Designing a minibinder against a Roseateles RND transporter

The target is an RND transporter from Roseateles, possibly a single domain of it: MDHAAHAPAASVPAAPAPWTLGELRKIDAAGGKITLKHEEIAHLDMPPMTMGFRLRSPSLLEGRKVGERVRFRVEMQSGGLVVTALELAP

The starting design is a 90-residue minibinder: SKYKFIEKILEKFKNEFGRKIKKEKMKELMKAFKEIIEIVEKIIKEELSEKEAKEFLKEERGILERMEKGDEDAYAAMYVFLRLLLKKLQ

This is the structural model for those sequences.
Amino acid sequence: MDHAAHAPAASVPAAPAPWTLGELRKIDAAGGKITLKHEEIAHLDMPPMTMGFRLRSPSLLEGRKVGERVRFRVEMQSGGLVVTALELAP
Amino acid sequence: SKYKFIEKILEKFKNEFGRKIKKEKMKELMKAFKEIIEIVEKIIKEELSEKEAKEFLKEERGILERMEKGDEDAYAAMYVFLRLLLKKLQ
Repeated sequence: MDHAAHAPAASVPAAPAPWTLGELRKIDAAGGKITLKHEEIAHLDMPPMTMGFRLRSPSLLEGRKVGERVRFRVEMQSGGLVVTALELAP
Repeated sequence: SKYKFIEKILEKFKNEFGRKIKKEKMKELMKAFKEIIEIVEKIIKEELSEKEAKEFLKEERGILERMEKGDEDAYAAMYVFLRLLLKKLQ
């Protein structure tokens, strides 16, 4: 019995979180946070709301401005909600 | 039904999201979470795989630490934590 037979899955990155759509409502660059008015975040079972998220990296803010429609990826990490990707919406 | 006490806490959190949470309300929510935490931990340990239980308990610890520091996003993370737990428990 070896459910670790393909332990290479542990060395392969997990599938990225799905994209979620939202509107960028506030940027706190110094604090590494943004506020998003976001649509449902299905993989977290989180309904549409407006709330703040931490950024994995300040570089995610390059080219971003308050008011933009965006798509983002978010994960729960160490008891916080962390944005791991942030782009203009298609 | 069997996990109605979790659903009750989720409703309290839902009413606070999407707006600035006052300090007094943060204390109230943290107290409510702490009141159920032993039962939640027991359920996690008894009903989830060892691997899943380890991950849920790790996130729980992070949430509590951030809530005690007054981090508002920890309260959203707690909501997500409980939603995901219910989803695993069906």

The site on the target comprises helical His43 and Leu44, a loop from Asp45 to Pro47, strand residues including Lys33, Met49, Met51 and Arg54, and a stretch from Met76 to Leu81 that turns through Ser78 and Gly79. The binder faces it mainly with helices 3 and 4.

All structures and effects of sequence changes here are inferred by computation, not measured. Each variant is built on and compared with the template, the best design so far.

1. Variant Val80Ile on the binder; predicted affinity falls sharply relative to the template. Val80, on helix 4, nestles against the target's Leu44, Met76 and Leu81. Isoleucine adds only one carbon, yet no reliable complex emerges, suggesting there is little room to spare.

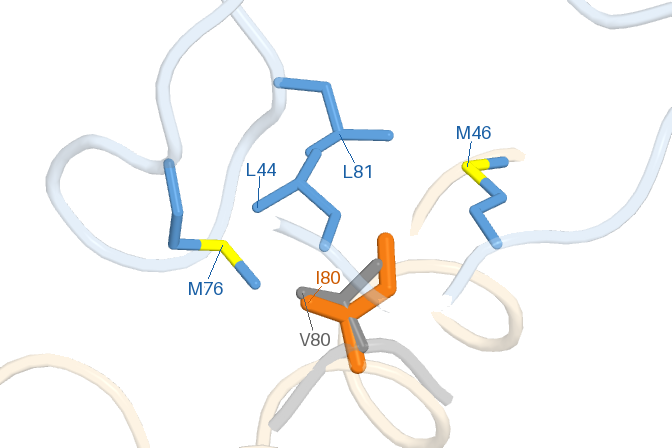
Val80Ile near target Leu44, Met46, Met76 and Leu81, with the old side chain gray, the new one orange and target residues blue. Only one of the repeated predictions is pictured each time, with dashes for its possible hydrogen bonds; the text counts only contacts that most of the models share.

2. The binder bearing Asp71Thr and Val80Tyr is predicted to engage the target far less tightly than the template does. Threonine cannot make loop residue Asp71's salt bridge to target Arg54, and tyrosine brings a bulky ring to valine's place. The placement becomes uncertain, and either change could be responsible.

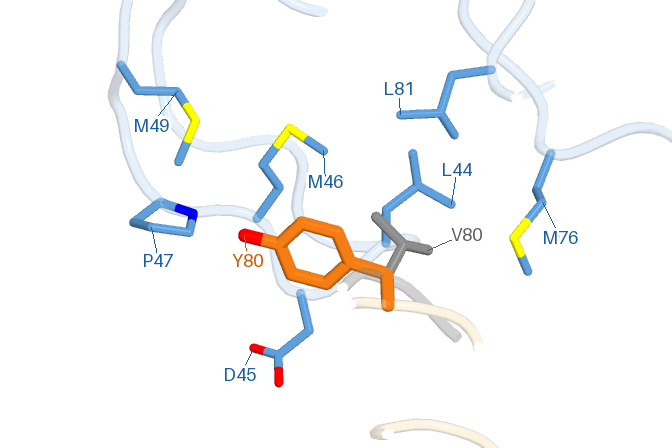
Val80Tyr with target Leu44, Met46, Met76 and Leu81.

3. Summary for Val80Glu: a large predicted setback. Again the binder finds no dependable position. Burying a carboxylate among the target's leucines and methionines would probably cost it water without supplying a compensating partner.

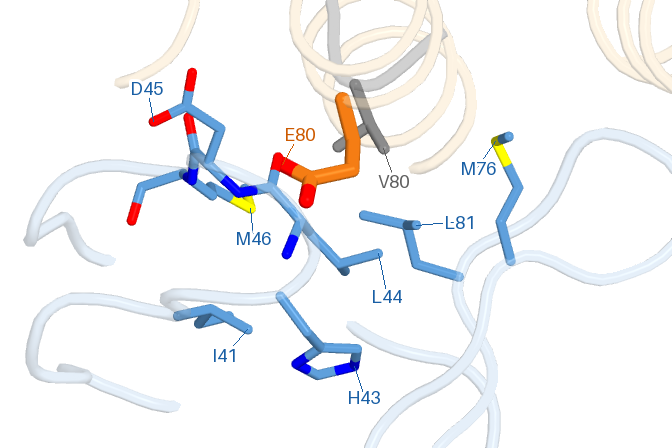
Val80Glu, laid onto the template's pose, with target Leu44, Met46, Met76 and Leu81.

4. Variant Tyr79Glu with Val80Tyr; predicted affinity is greatly decreased. On helix 4, Tyr79 loses the ring that rests against target Pro47, and the complex cannot be placed with confidence. Both variants carrying Tyr80 fare badly, although neither isolates it.

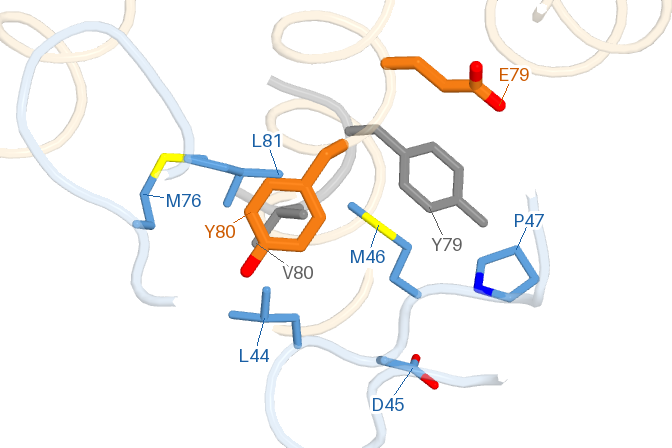
Tyr79Glu and Val80Tyr with target Leu44, Asp45, Pro47 and Leu81.

5. The binder bearing Ala76Leu is expected to bind less tightly than the template. This helix 4 position touches target Met51 with either side chain. However, binder Asp73 trades its salt bridge from target Arg54 to Lys33, and binder Ala77 leaves target Gly80. The extra bulk may nudge the helix without finding new surface.

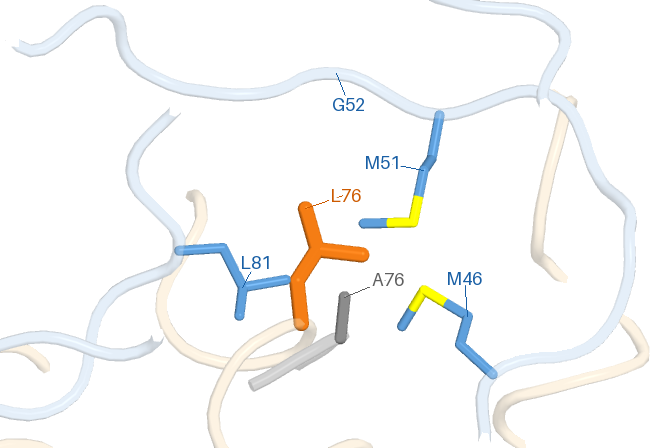
Ala76Leu with target Met46, Met51, Gly52 and Leu81.

6. Summary for Ile63Leu: a neutral change in the prediction, so the template stays. Ile63, on helix 3, lies against target Gly79, whereas leucine only grazes Gly80. Binder Glu59 loses its hydrogen bond to the target's Gly79 backbone while binder Arg66 gains one, so the rearrangements may cancel.

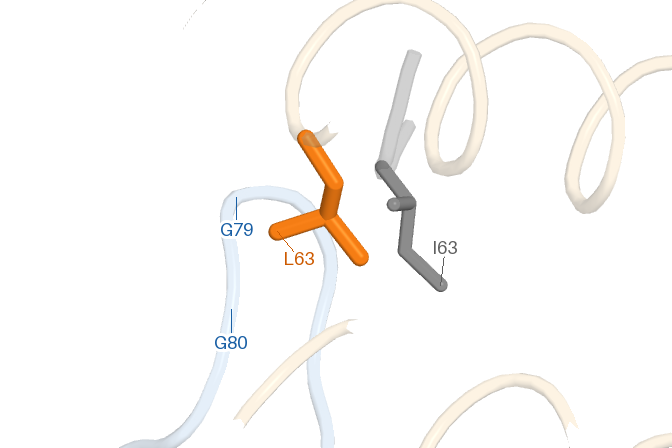
Ile63Leu beside target Gly79 and Gly80.

7. Variant Asp71Asn with Ala77Leu; predicted affinity is decreased. On helix 4, leucine reaches target Met51 and Leu81 but gives up alanine's contact with Gly79. Neutral Asn71 loses the salt bridge to target Arg54, as does binder Asp73. Lost charge pairing or crowding could each explain the result.

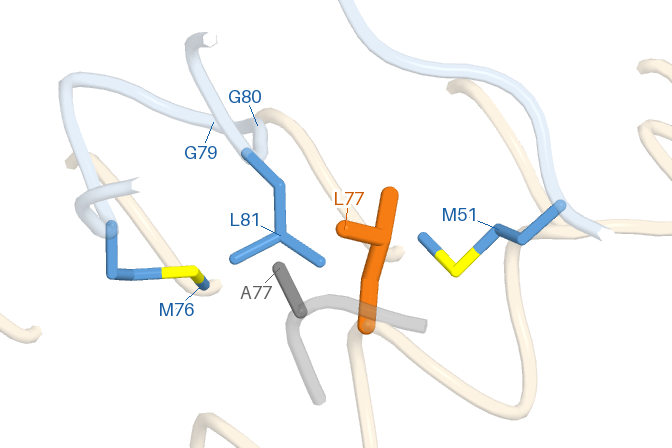
Ala77Leu with target Met51, Gly79, Gly80 and Leu81.

8. The binder bearing Phe17Met and Arg83Lys is predicted to bind about as tightly as the template, which is retained. Methionine preserves the loop's hydrophobic contact with target Met49. On helix 4, lysine still touches target Asp45 but lacks arginine's salt bridge, so that bridge seems dispensable in this pairing.

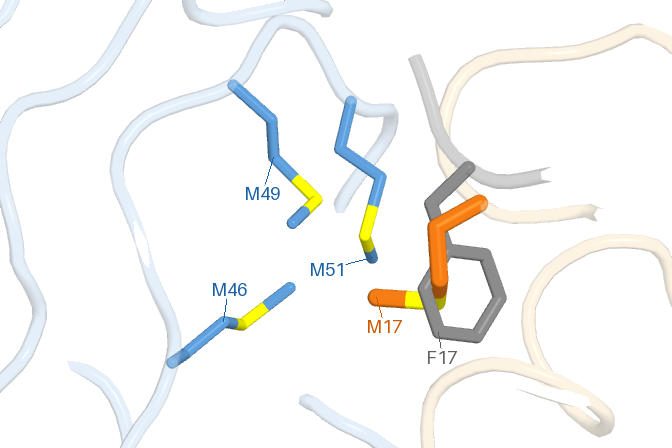
Phe17Met with target Met46, Met49 and Met51.

9. Summary for Glu59Asp: a predicted improvement, and this variant becomes the template. Both acids on helix 3 touch target Met76 and hydrogen-bond to the backbone of Ser78 and Gly79. Binder Val80 now also reaches target Met46, although binder Asp73 loses its bridge to target Arg54. The shorter, less flexible aspartate may hold the turn at a better distance.

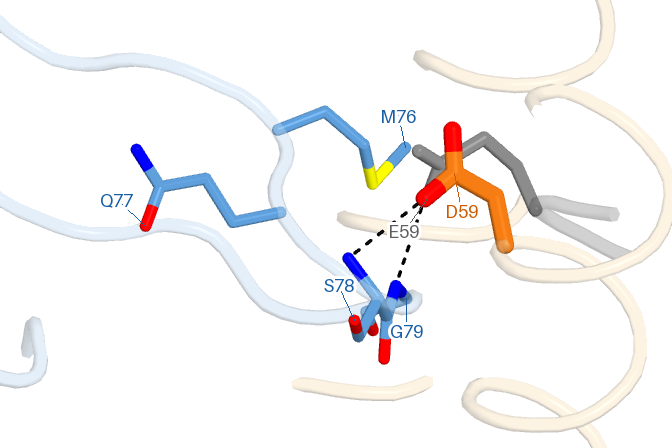
Glu59Asp with target Met76, Gln77, Ser78 and Gly79.

10. Variant Val80Pro; predicted affinity drops steeply relative to the new template. Proline keeps target Met46 and Leu81 but loses Leu44 and Met76, and binder Asp59 releases the target's Gly79 backbone. Proline also lacks the amide hydrogen a helix needs, so it may distort helix 4 while filling the site poorly.

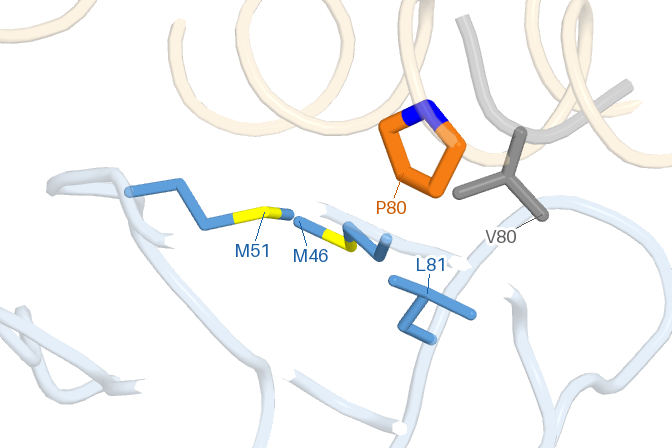
Val80Pro, with the old binder laid onto the new pose, near target Met46, Met51 and Leu81.

11. The binder bearing Asp59Glu and Arg83Gln is predicted to engage the target much less tightly. Glu59 keeps the same partners but undoes the change favored in variant 9. Gln83 merely brushes target Leu44 and Asp45, without a salt bridge. The size of the drop suggests that losing this positive charge adds to the cost of the reversal.

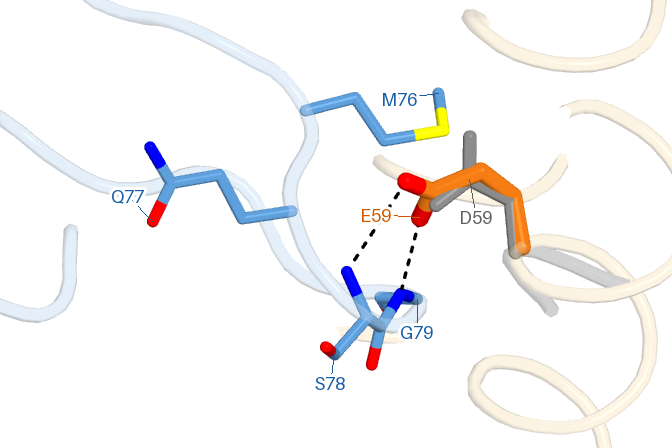
Asp59Glu with target Met76, Gln77, Ser78 and Gly79.

12. Summary for Ile63Met: a predicted setback. Methionine still covers target Gly79, but nearby binder Asp59 loses its contact with target Met76 and its hydrogen bond to the Ser78 backbone. A long, flexible chain may support this arrangement less well than branched isoleucine or leucine.

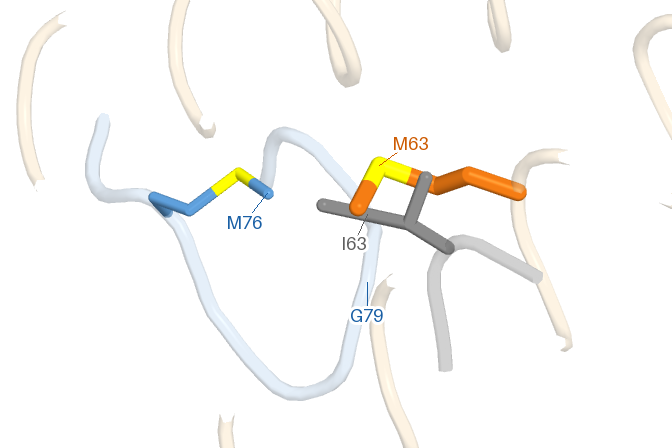
Ile63Met with target Met76 and Gly79.

13. Variant Phe17Ala with Ser49Asn; computed affinity is decreased. Phe17 spans target Pro47 and Met49 in the template, whereas alanine reaches only Pro47. Binder loop position 49 makes no lasting target contact in either form, so the lost ring is the likelier cause, though it is not tested alone.

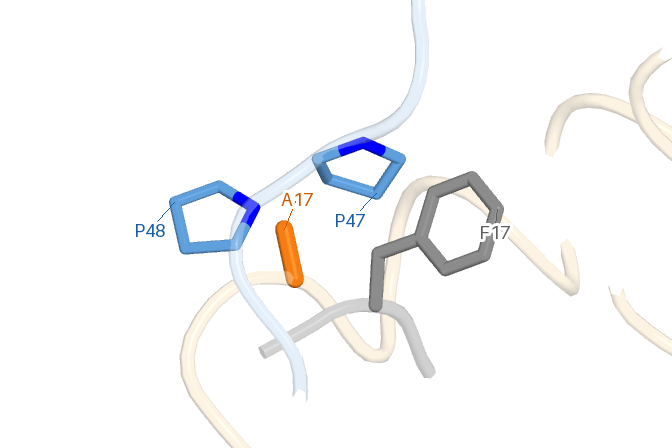
Phe17Ala, with the old binder laid onto the new pose, beside target Pro47 and Pro48.

14. The binder bearing Arg66Tyr is predicted to bind more tightly and becomes the template. Arg66, on helix 3, hydrogen-bonds to the target's Gly79 backbone but sits close to another positive charge, target Arg54. Tyrosine gives up that bond, keeps contact with Gly79 and Gly80, and lies against Arg54. Replacing repulsion with aromatic packing plausibly explains the gain. Binder Asp73 also acquires a hydrogen bond to the target's Gly52 backbone.

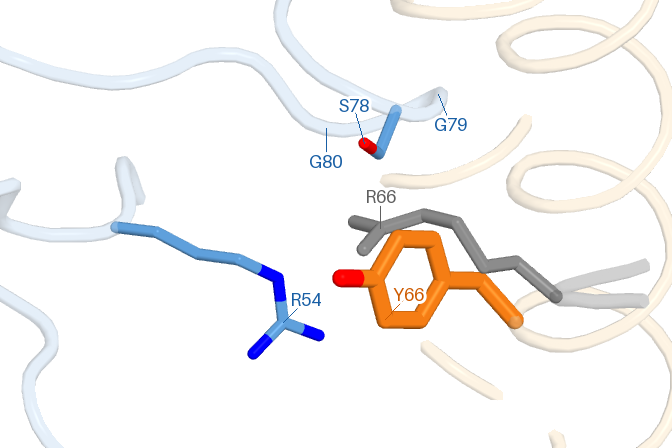
Arg66Tyr with target Arg54, Ser78, Gly79 and Gly80.

15. Summary for Glu28Lys with Lys58Glu: a neutral prediction, and neither change is kept. Position 28, on helix 2, stays clear of the target. On helix 3, Glu58 retains lysine's contact with target Ser78 and adds a hydrogen bond. Such a bond may gain little if it competes with water.

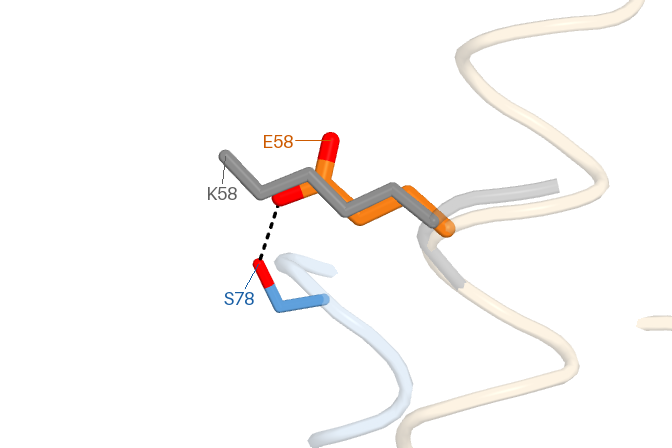
Lys58Glu beside target Ser78.

16. Variant Tyr75Val with Tyr79Trp, both on helix 4; predicted affinity roughly matches the template, which stands. Position 75 has no steady partner before or after. Tyr79 only skims target Asp45 in this template, while tryptophan spreads over Asp45, Met46 and Pro47. The contacts do not explain why this wider coverage brings no gain.

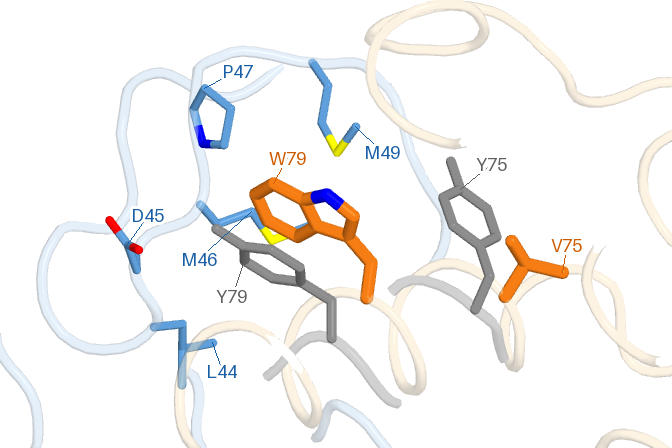
Tyr79Trp and Tyr75Val with target Asp45, Met46, Pro47 and Met49.

17. The binder bearing Ala77Ser and Leu84Met, both on helix 4, is predicted to bind more tightly, and both changes are carried forward. Ala77 makes only glancing contacts, whereas serine hydrogen-bonds to the target's Gly79 backbone. Met84 loses leucine's faint contact with target His43. Binder Tyr75 and Tyr79 also settle against target Met49 and Met46, respectively. The new hydrogen bond is an attractive explanation, but the two changes are not separated.

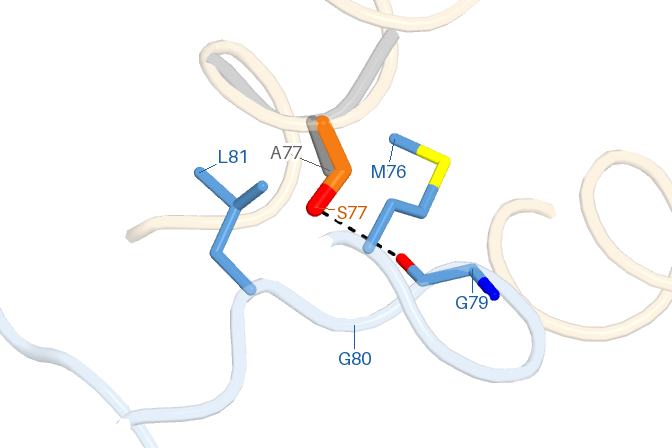
Ala77Ser with target Met76, Gly79, Gly80 and Leu81.

The best design overall carries Glu59Asp, Arg66Tyr, Ala77Ser and Leu84Met. Its modelled interface is confident, and its predicted binding is far better than the starting design's: SKYKFIEKILEKFKNEFGRKIKKEKMKELMKAFKEIIEIVEKIIKEELSEKEAKEFLKDERGILEYMEKGDEDAYASMYVFLRMLLKKLQ

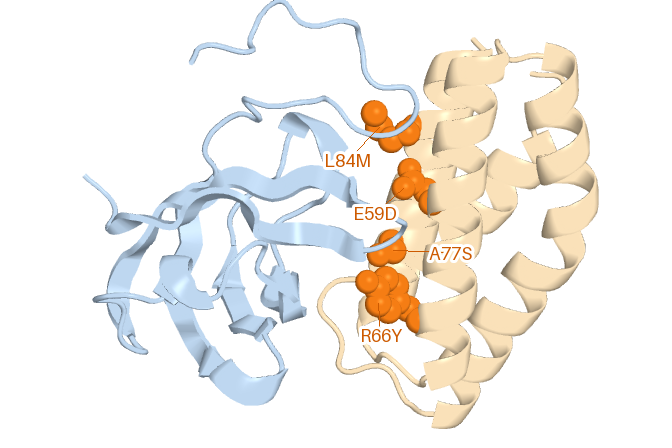
The final complex, with the target pale blue, the binder pale orange and side chains that differ from the start as orange spheres.

What does this target want from a binder? The predictions favor a compact hydrophobic anchor, Val80, against the target's Leu44, Met46, Met76 and Leu81. Every variant replacing it fares far worse, even with isoleucine. Nearby, they favor alanine over leucine at binder position 76.

At the target's Ser78–Gly79 turn, they favor short side chains that hydrogen-bond to backbone: Asp59 and probably Ser77. Binder position 63 suits isoleucine or leucine better than methionine. Beside target Arg54, tyrosine at binder position 66 is preferred to another arginine.

Paired changes give weaker support for keeping binder Asp71 near target Arg54 and Lys33, a positive residue at binder position 83 opposite target Asp45, and a sizeable hydrophobic residue at binder position 17 over target Met49. The predictions argue against bulk, charge or proline at the anchor, and against assuming that more contact means tighter binding.